The binding site on this KaiC-like domain-containing protein from Thermoplasma mixes exposed aromatic rings and prolines with charged side chains, mostly on loops. A binder has to cover the greasy patches without stranding polar groups away from water. All the structures and binding outcomes described here came from computation, not measurement.

Target: MALDQDGIQKVQKISTGIERLDDLFYGGFDRNDNVVVRGNNFSQKRSFIYSFIKKSANSGIGVVLVDFDFPSEGIMADLVRSGTNTDMVHILDGFAKPFQISAPSNTEMLDDPGNIPSVLKQITSTVQKMDEYVFVMLSATRYLIAKDQNTDRFFVQLINMNRKRSLVSIYAVDDFVPEDRSEWFAYLMDSALHFRNDGDRDYLRVLTLKRIRTKEWVRIYPEEGTFTLGSFNVERIK

Starting nanobody: QVQLVETGGGLVQPGGSLRLSCTASGFPISFFNMTWYRQAPGKQRELVAVIISRNGRTNYTDSVRGRFTISRDNTKNMVYLQMNSLKPEDTAVYYCNVYGLSSWGQGTQVTVSS

Here is the predicted structure of the unmutated complex.
């Protein structure tokens, strides 16, 4: 437990993986924060998530990675290519079951991604074996494209568990998710980042982060699997 | 609003063929692994075929392998199931869906009988 100069418990910060964002956020995300990251496949959303995974793993922090859409072998190959310490990454694979594919090291197949209690149970069992971890759901989109009481309950339970247990949790959402669903999901979060690509240029907007948000879209510049930030104004919300 | 509409079912003789279509709206199918399931009377719904969004690879349950082919057209937002060499045990309501999604369309009835 760290304390500031007044003896008040200091909030531990977890690097975002992007130096200029860490500066803006006074060191990064707050411990136990749930973060939604929205954007399409042409934006820097995925580059951000992989930068975060790399920074966390290479700092010796365990990464629990949940995916439903891609083979875990391909995800591991991408992480190796990026220079990520994959010994620290554990994948819950919601993709492989129909193909009966052997999972690589540090991978566990989800029994049935359509069985919400089973998914939550397997996630819970995995994180209970860990002291400290960051949690990454590479796409929450499938559970948000339609309104459903069972998936909504799942997210509330998952977010509450991670708020107690994880150092930081990140949930990625695609832009084609209906706006009311995206807004509902963002309401459950402590921070919301939105990435945009308008064809030639990439942008980021911080919508909620502990009373800090960018006033306008911030131009960002892609660089070898990551990005840098352009000039921006910060709005402090009381 | 997310919607999946299955069409192309019907009555066919053993050994015959049918092509099922699935029209998706409210989301791009290219982002998801798309599936066909079937449910025979009195049985649980079972996975029949899957097509992988990233690379187009497919897989099938053993009972239909070599007879059924799943395919897609991302520009039309449609998924297809070509069913050849149909057998009476293929009689079922057929559903398409996003893999792992728990909500279902009405399906399309396939009946194989002489």
């Amino acid at each position: 437990m760290a304390l500031d100069q007044d003896g008040i418990q200091k909030v531990q910060k977890i690097s975002t993986g992007i130096e200029r964002l860490d500066d803006l956020f006074y060191g990064g995300f707050d411990r136990n924060d749930n973060v939604v990251v929205r954007g399409n496949n042409f934006s820097q959303k995925r580059s951000f998530i992989y930068s975060f995974i790399k920074k966390s793993a290479n700092s010796g922090i365990g990464v629990v990675l949940v995916d439903f859409d891609f083979p875990s072998e391909g995800i591991m190959a991408d992480l190796v290519r990026s220079g990520t310490n994959t010994d620290m990454v554990h994948i819950l694979d919601g993709f492989a079951k129909p193909f009966q594919i052997s999972a690589p090291s540090n991978t566990e197949m989800l029994d049935d991604p359509g069985n919400i209690p089973s998914v939550l149970k397997q996630i819970t069992s995995t994180v209970q074996k860990m002291d400290e971890y960051v949690f990454v759901m590479l796409s929450a989109t499938r559970y948000l494209i339609a309104k459903d009481q069972n998936t909504d309950r799942f997210f509330v339970q998952l977010i509450n568990m991670n708020r107690k247990r994880s150092l930081v949790s990140i949930y990625a959402v695609d832009d084609f998710v209906p706006e009311d669903r995206s807004e509902w999901f963002a309401y459950l979060m402590d921070s919301a980042l939105h990435f945009r690509n308008d064809g030639d240029r990439d942008y980021l907007r911080v919508l909620t982060l502990k009373r800090i948000r960018t006033k306008e879209w911030v131009r960002i510049y892609p660089e070898e699997g990551t990005f840098t930030l352009g000039s921006f104004n910060v709005e402090r919300i009381k | 609003q997310v919607q999946l509409v299955e069409t192309g079912g019907g009555l066919v003789q053993p050994g015959g063929s049918l092509r099922l279509s699935c029209t998706a709206s409210g989301f791009p199918i290219s982002f998801f692994n798309m599936t066909w399931y079937r449910q025979a009377p009195g049985k649980q719904r079972e996975l029949v075929a899957v097509i992988i969004s990233r690379n187009g690879r497919t897989n099938y349950t053993d009972s239909v392998r070599g007879r059924f082919t799943i395919s897609r057209d991302n520009t039309k937002n449609m998924v297809y199931l070509q069913m050849n060499s149909l057998k009476p045990e293929d009689t079922a309501v057929y559903y398409c869906n996003v893999y792992g999604l728990s909500s279902w369309g009405q399906g399309t009835q396939v009946t194989v009988s002489s």

Residues are numbered sequentially along each chain, not by an antibody scheme. Each variant carried one substitution in the nanobody and was compared with the parent, the best design up to that point.

## Variant 1: F31G

F31, in CDR1, lay against the target's N41 and F176. With glycine there, the nanobody was predicted to bind more weakly. G31 made no lasting contact, so the lost packing probably explained the drop.

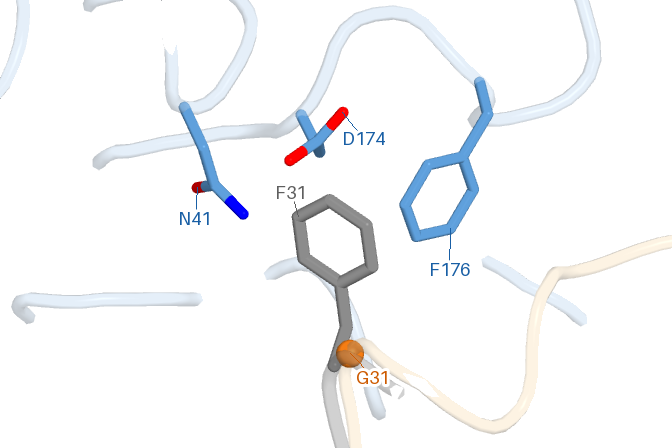
F31G near target N41, D174 and F176, with the old side chain gray, the new one orange and target residues blue. In every panel, a dashed line is a polar contact in that particular model; the text follows the consensus of the predictions, so the two can differ.

## Variant 2: Y99R

Y99, in CDR3, rested on the target's P98 and P113, and its backbone hydrogen-bonded to target R142. The predicted effect of arginine was strongly negative. No reliable pose emerged, but a flexible cation plausibly made a poor replacement for a ring among prolines.

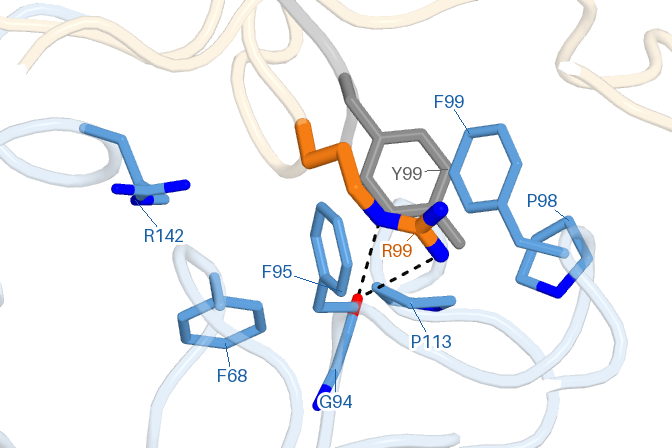
Y99R with target F95, P98, P113 and R142.

## Variant 3: Y99D

Aspartate replaced the same proline-contacting tyrosine, and the modelled interaction got weaker. The pose was again uncertain. Since both charges fared badly, this spot seemed to favor a neutral ring.

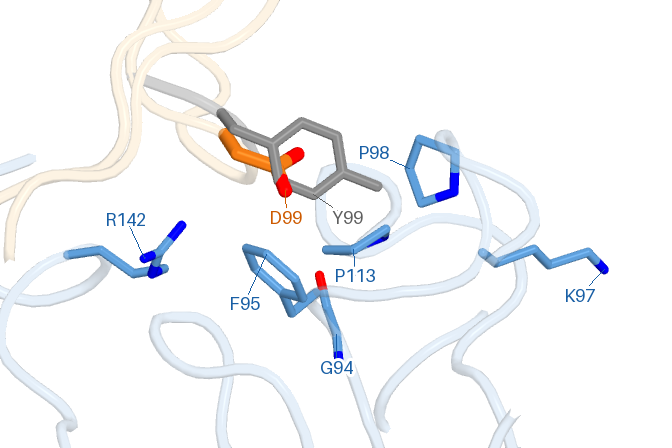
Y99D with target F95, P98, P113 and R142.

## Variant 4: F31E

Glutamate took the place of the ring touching target N41 and F176. Predicted binding was essentially unchanged. E31 still met F176 and hydrogen-bonded to N41, but sat near the target's acidic D174, where repulsion may have cancelled any gain.

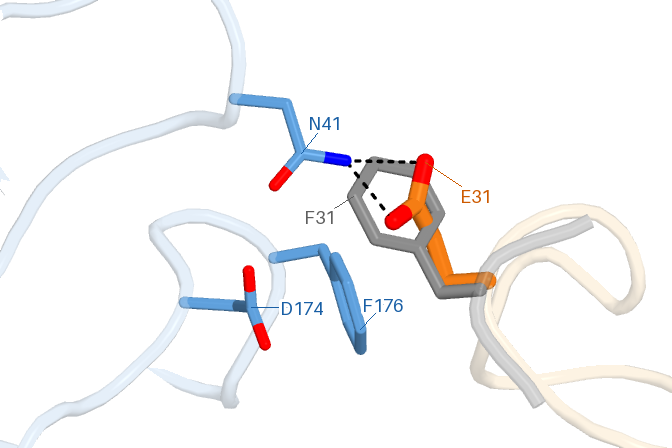
F31E beside target N41, D174 and F176.

## Variant 5: G100W

G100, in CDR3, only grazed the target's P113, G114, R142 and Y143. The tryptophan variant was predicted to bind much more weakly. It could not be placed with confidence; possibly there was no room for the indole, or the loop needed glycine's flexibility.

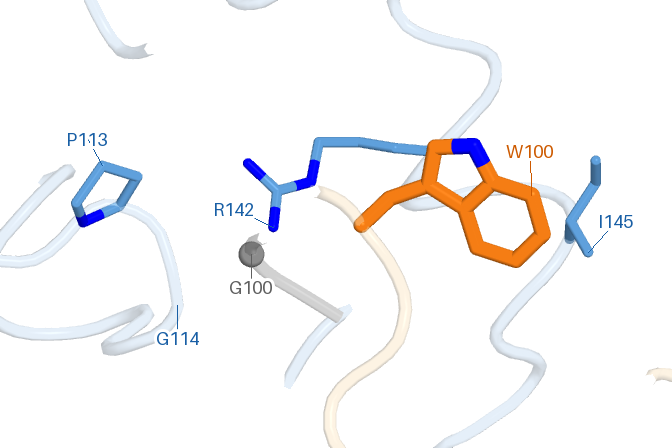
G100W with target P113, G114, R142 and I145.

## Variant 6: G26A

G26, in CDR1, had no consistent contact with the target. Alanine left the modelled interaction much as it was. A26 just brushed target F176, apparently too lightly to matter.

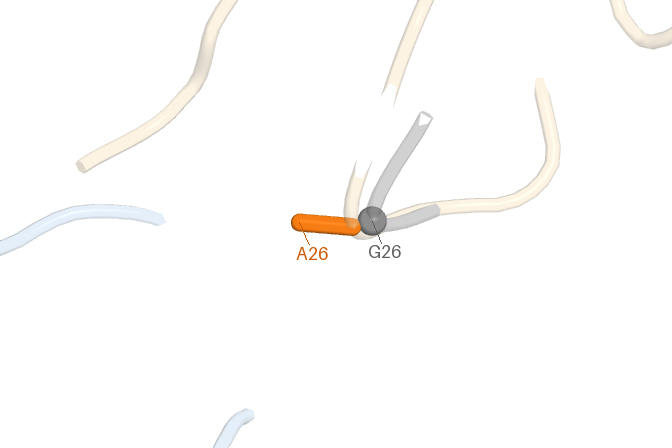
G26A, with no target residue near enough to draw.

## Variant 7: F32L

F32, in CDR1, packed against the target's T141, R142, I145 and F176. The leucine variant was predicted to bind more tightly and became the parent.

L32 kept only the F176 contact. Elsewhere, nanobody Y37 gained a hydrogen bond to target D112, and nanobody L47 and I52 reached target F99 and F70 respectively, while nanobody N33 left target F95. The smaller side chain may have let the whole binding face settle better.

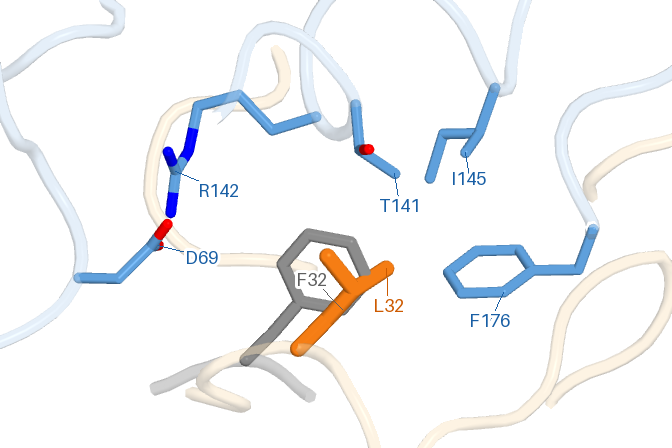
F32L among target T141, R142, I145 and F176.

## Variant 8: Y99W

In the new parent, Y99 touched target G94, F95, P98, F99 and P113, and hydrogen-bonded to R142 and the G94 backbone. Tryptophan had a negative predicted effect. W99 kept most of this and added a bond to the target's F68 backbone, but the bond from nanobody Y37 to target D112 disappeared. The larger ring may have shifted the nanobody, suggesting that size mattered as well as aromaticity.

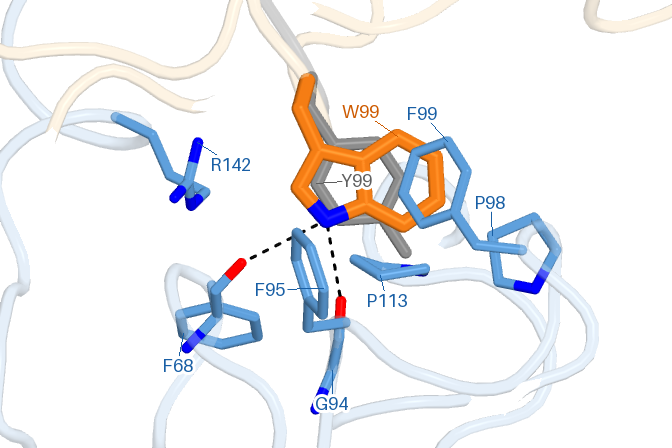
Y99W among target F68, G94, F95, P98, F99 and P113.

## Variant 9: S102A

S102, in CDR3, hydrogen-bonded to the target's D148. With alanine, predicted binding held about steady. A102 scarcely reached D148, so the bond was probably worth little, as is common where water can compete.

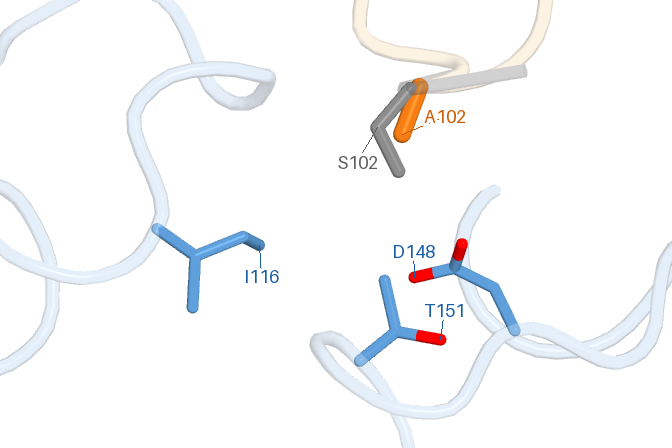
S102A near target I116, D148 and T151.

## Variant 10: N55G

N55, in CDR2, made only glancing contact with target F70. The modelled interaction weakened with glycine. G55 had no stable contact. Nanobody I52 and N59 gained contacts with target F99 and P98, but nanobody F27, N33 and Y37 lost theirs with target F176, D69 and D112. A looser loop may have altered the pose, though the local contacts did not explain the result.

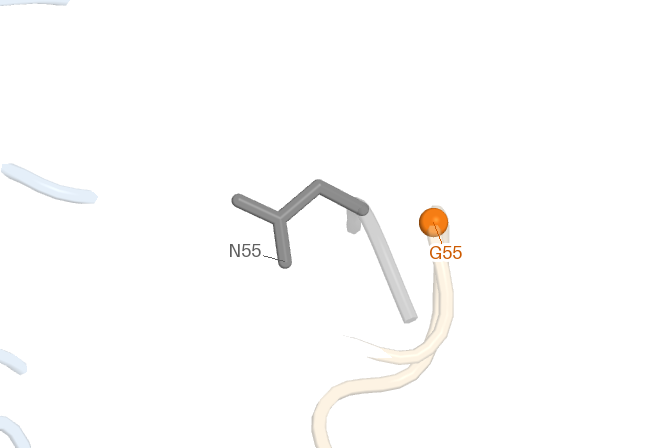
N55G, with the old binder laid onto the new pose and no target residue near enough to draw.

## Variant 11: V50Y

V50, in CDR2, sat against the target's F99. The predicted effect of tyrosine was positive, and the substitution was carried forward alongside F32L.

Y50 both packed on target F99 and hydrogen-bonded to its backbone, a pairing that likely suited this exposed loop. Nanobody N33 also reached F99, and nanobody Y99 moved its hydrogen bond from the target's G94 backbone to that of G114. Contacts from nanobody Y37 to target D112 and from nanobody L47 to target P98 were lost, so neither appeared essential.

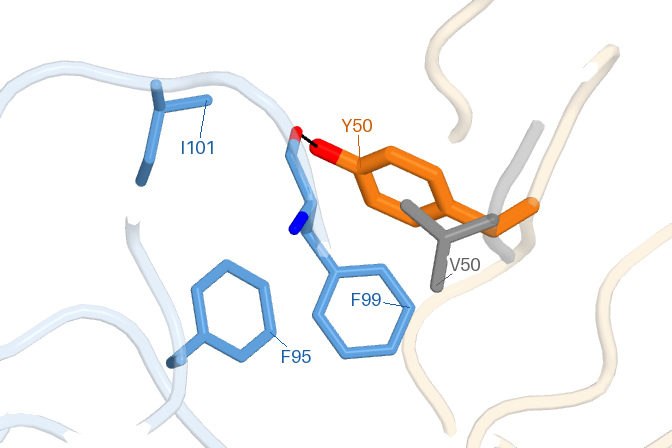
V50Y beside target F95, F99 and I101.

## Variant 12: Y50F

Phenylalanine removed just the hydroxyl from Y50, which had packed against and bonded to target F99. This variant was predicted to bind more weakly. F50 touched target F95 and F99 but lacked the backbone bond, and nanobody Y99 swung back from target G114 to G94. The hydroxyl therefore seemed to be part of tyrosine's advantage.

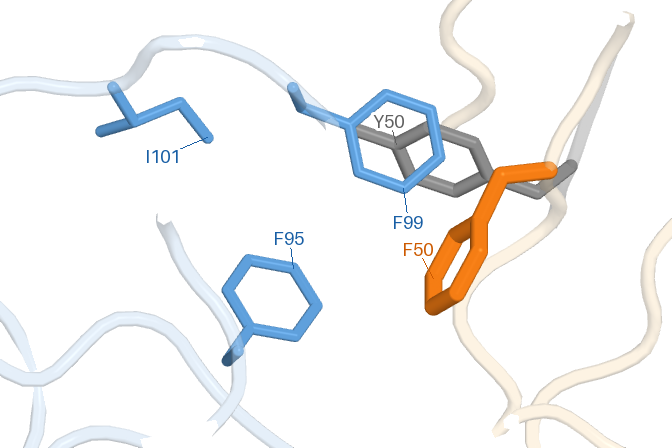
Y50F beside target F95, F99 and I101.

## Variant 13: F31R

F31, still against target N41 and F176, was changed to arginine. The modelled interaction got stronger, making this the new parent.

R31 formed salt bridges with the target's D174 and D175 and stayed on F176, although nanobody N33 lost target F99. Taken with the glycine and glutamate variants, this suggested that the position benefited from a side chain reaching F176, and more so when its tip complemented the nearby acids.

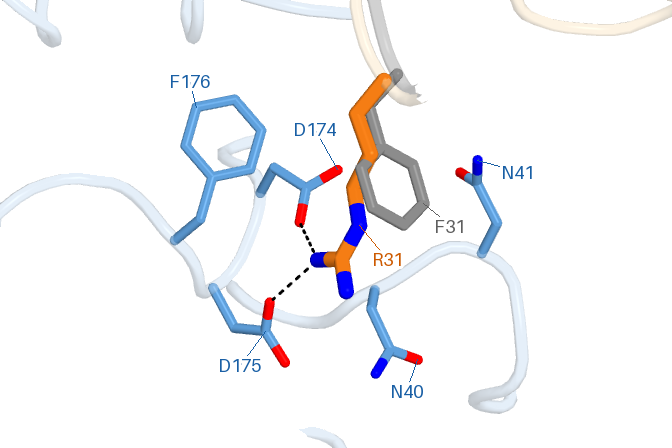
F31R with target N41, D174, D175 and F176.

## Variant 14: F27Y

F27, in CDR1, packed on the target's I145 and F176. Tyrosine had a large negative predicted effect. Y27 kept both contacts and added target P178, but nanobody V2 and L47 lost target I145 and Q100, and nanobody Y50 lost its backbone bond. Accommodating a hydroxyl in this nonpolar patch may have displaced the wider interface.

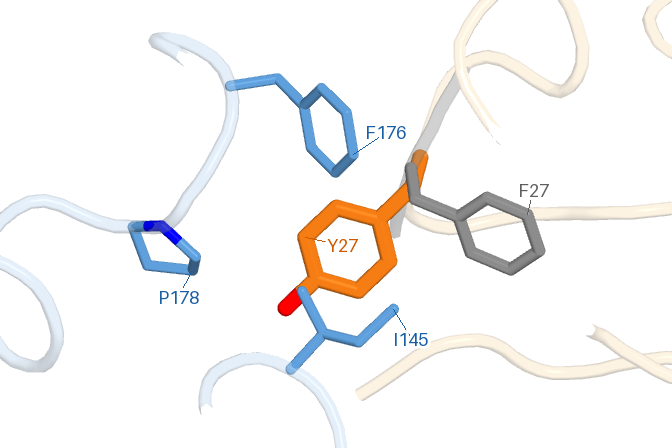
F27Y against target I145, F176 and P178.

## Variant 15: S102T

In this parent, S102 only skimmed target D148. Threonine made no appreciable difference to predicted binding. T102 was equally marginal, and nanobody N55 came to rest on target F70. As with alanine, the position appeared tolerant of small side chains.

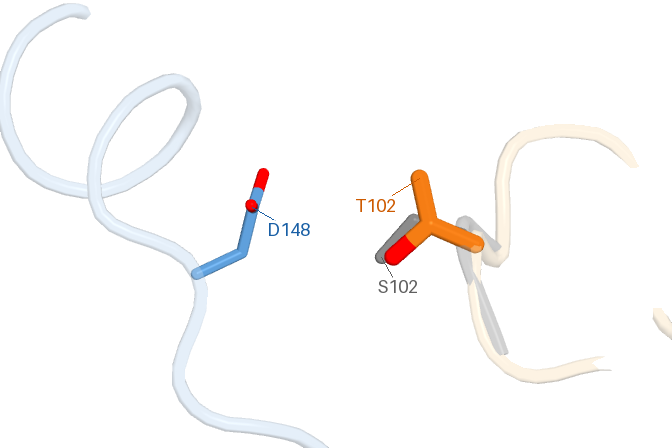
S102T next to target D148.

## Variant 16: R54Y

R54, in CDR2, lay on target F70 and formed a salt bridge with target D78, despite the target's like-charged R46 nearby. With tyrosine, the modelled interaction became far weaker. Y54 kept the F70 packing but not the salt bridge, and the nanobody lost contacts through L47, Y50 and I52 while its Y99 gained some. Packing alone apparently could not replace the charge.

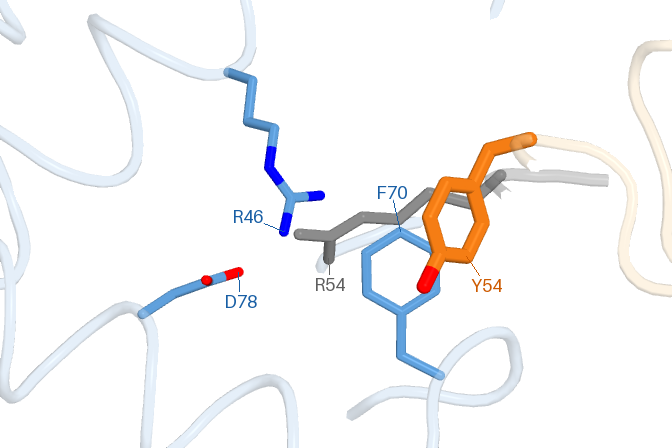
R54Y with target R46, F70 and D78.

## Variant 17: R54S

Serine replaced the same arginine, which spanned target F70 and D78. The nanobody was predicted to bind much more weakly. S54 hardly reached F70, nanobody I52 came off target F70 and P71, and nanobody L47 left target Q100. Both replacements removed the D78 salt bridge, which probably anchored CDR2.

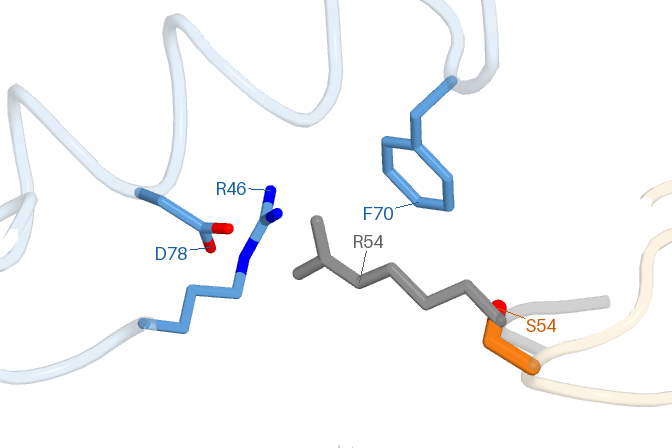
R54S with target R46, F70 and D78.

## The final design

The best design combined F32L, V50Y and F31R. It had a confidently modelled interface and was predicted to bind much more tightly than the starting nanobody.

Final nanobody: QVQLVETGGGLVQPGGSLRLSCTASGFPISRLNMTWYRQAPGKQRELVAYIISRNGRTNYTDSVRGRFTISRDNTKNMVYLQMNSLKPEDTAVYYCNVYGLSSWGQGTQVTVSS

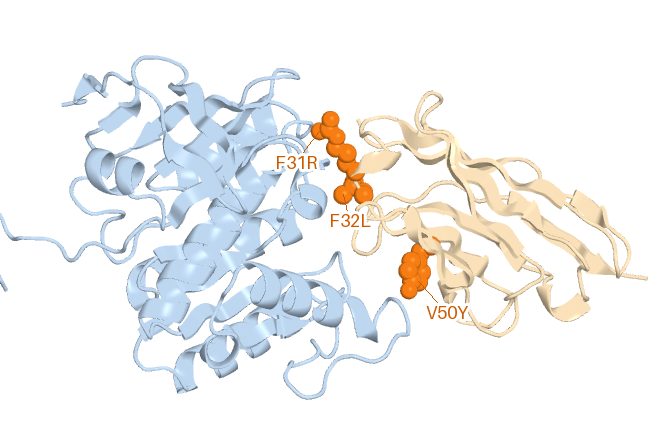
The whole final complex, with the target pale blue, the nanobody pale orange and the side chains that differ from the start as orange spheres.

## What the target favors

The predictions favored arginines at nanobody positions 31 and 54, each pairing with target acids while lying on a ring: D174, D175 and F176 for the first, D78 and F70 for the second. They favored tyrosines at nanobody positions 50 and 99, packing on the target's patch of F95, P98, F99 and P113 and hydrogen-bonding to loop backbone. Around target I145 and F176, they preferred nonpolar side chains, with phenylalanine at nanobody position 27 and leucine at 32.

In the nanobody, the predictions argued against charge or tryptophan at 99, great bulk at 100, adding a hydroxyl at 27 or removing it at 50, glycine at 31 or 55, and loss of the arginine at 54. Positions 26 and 102 were indifferent to the small substitutions tried.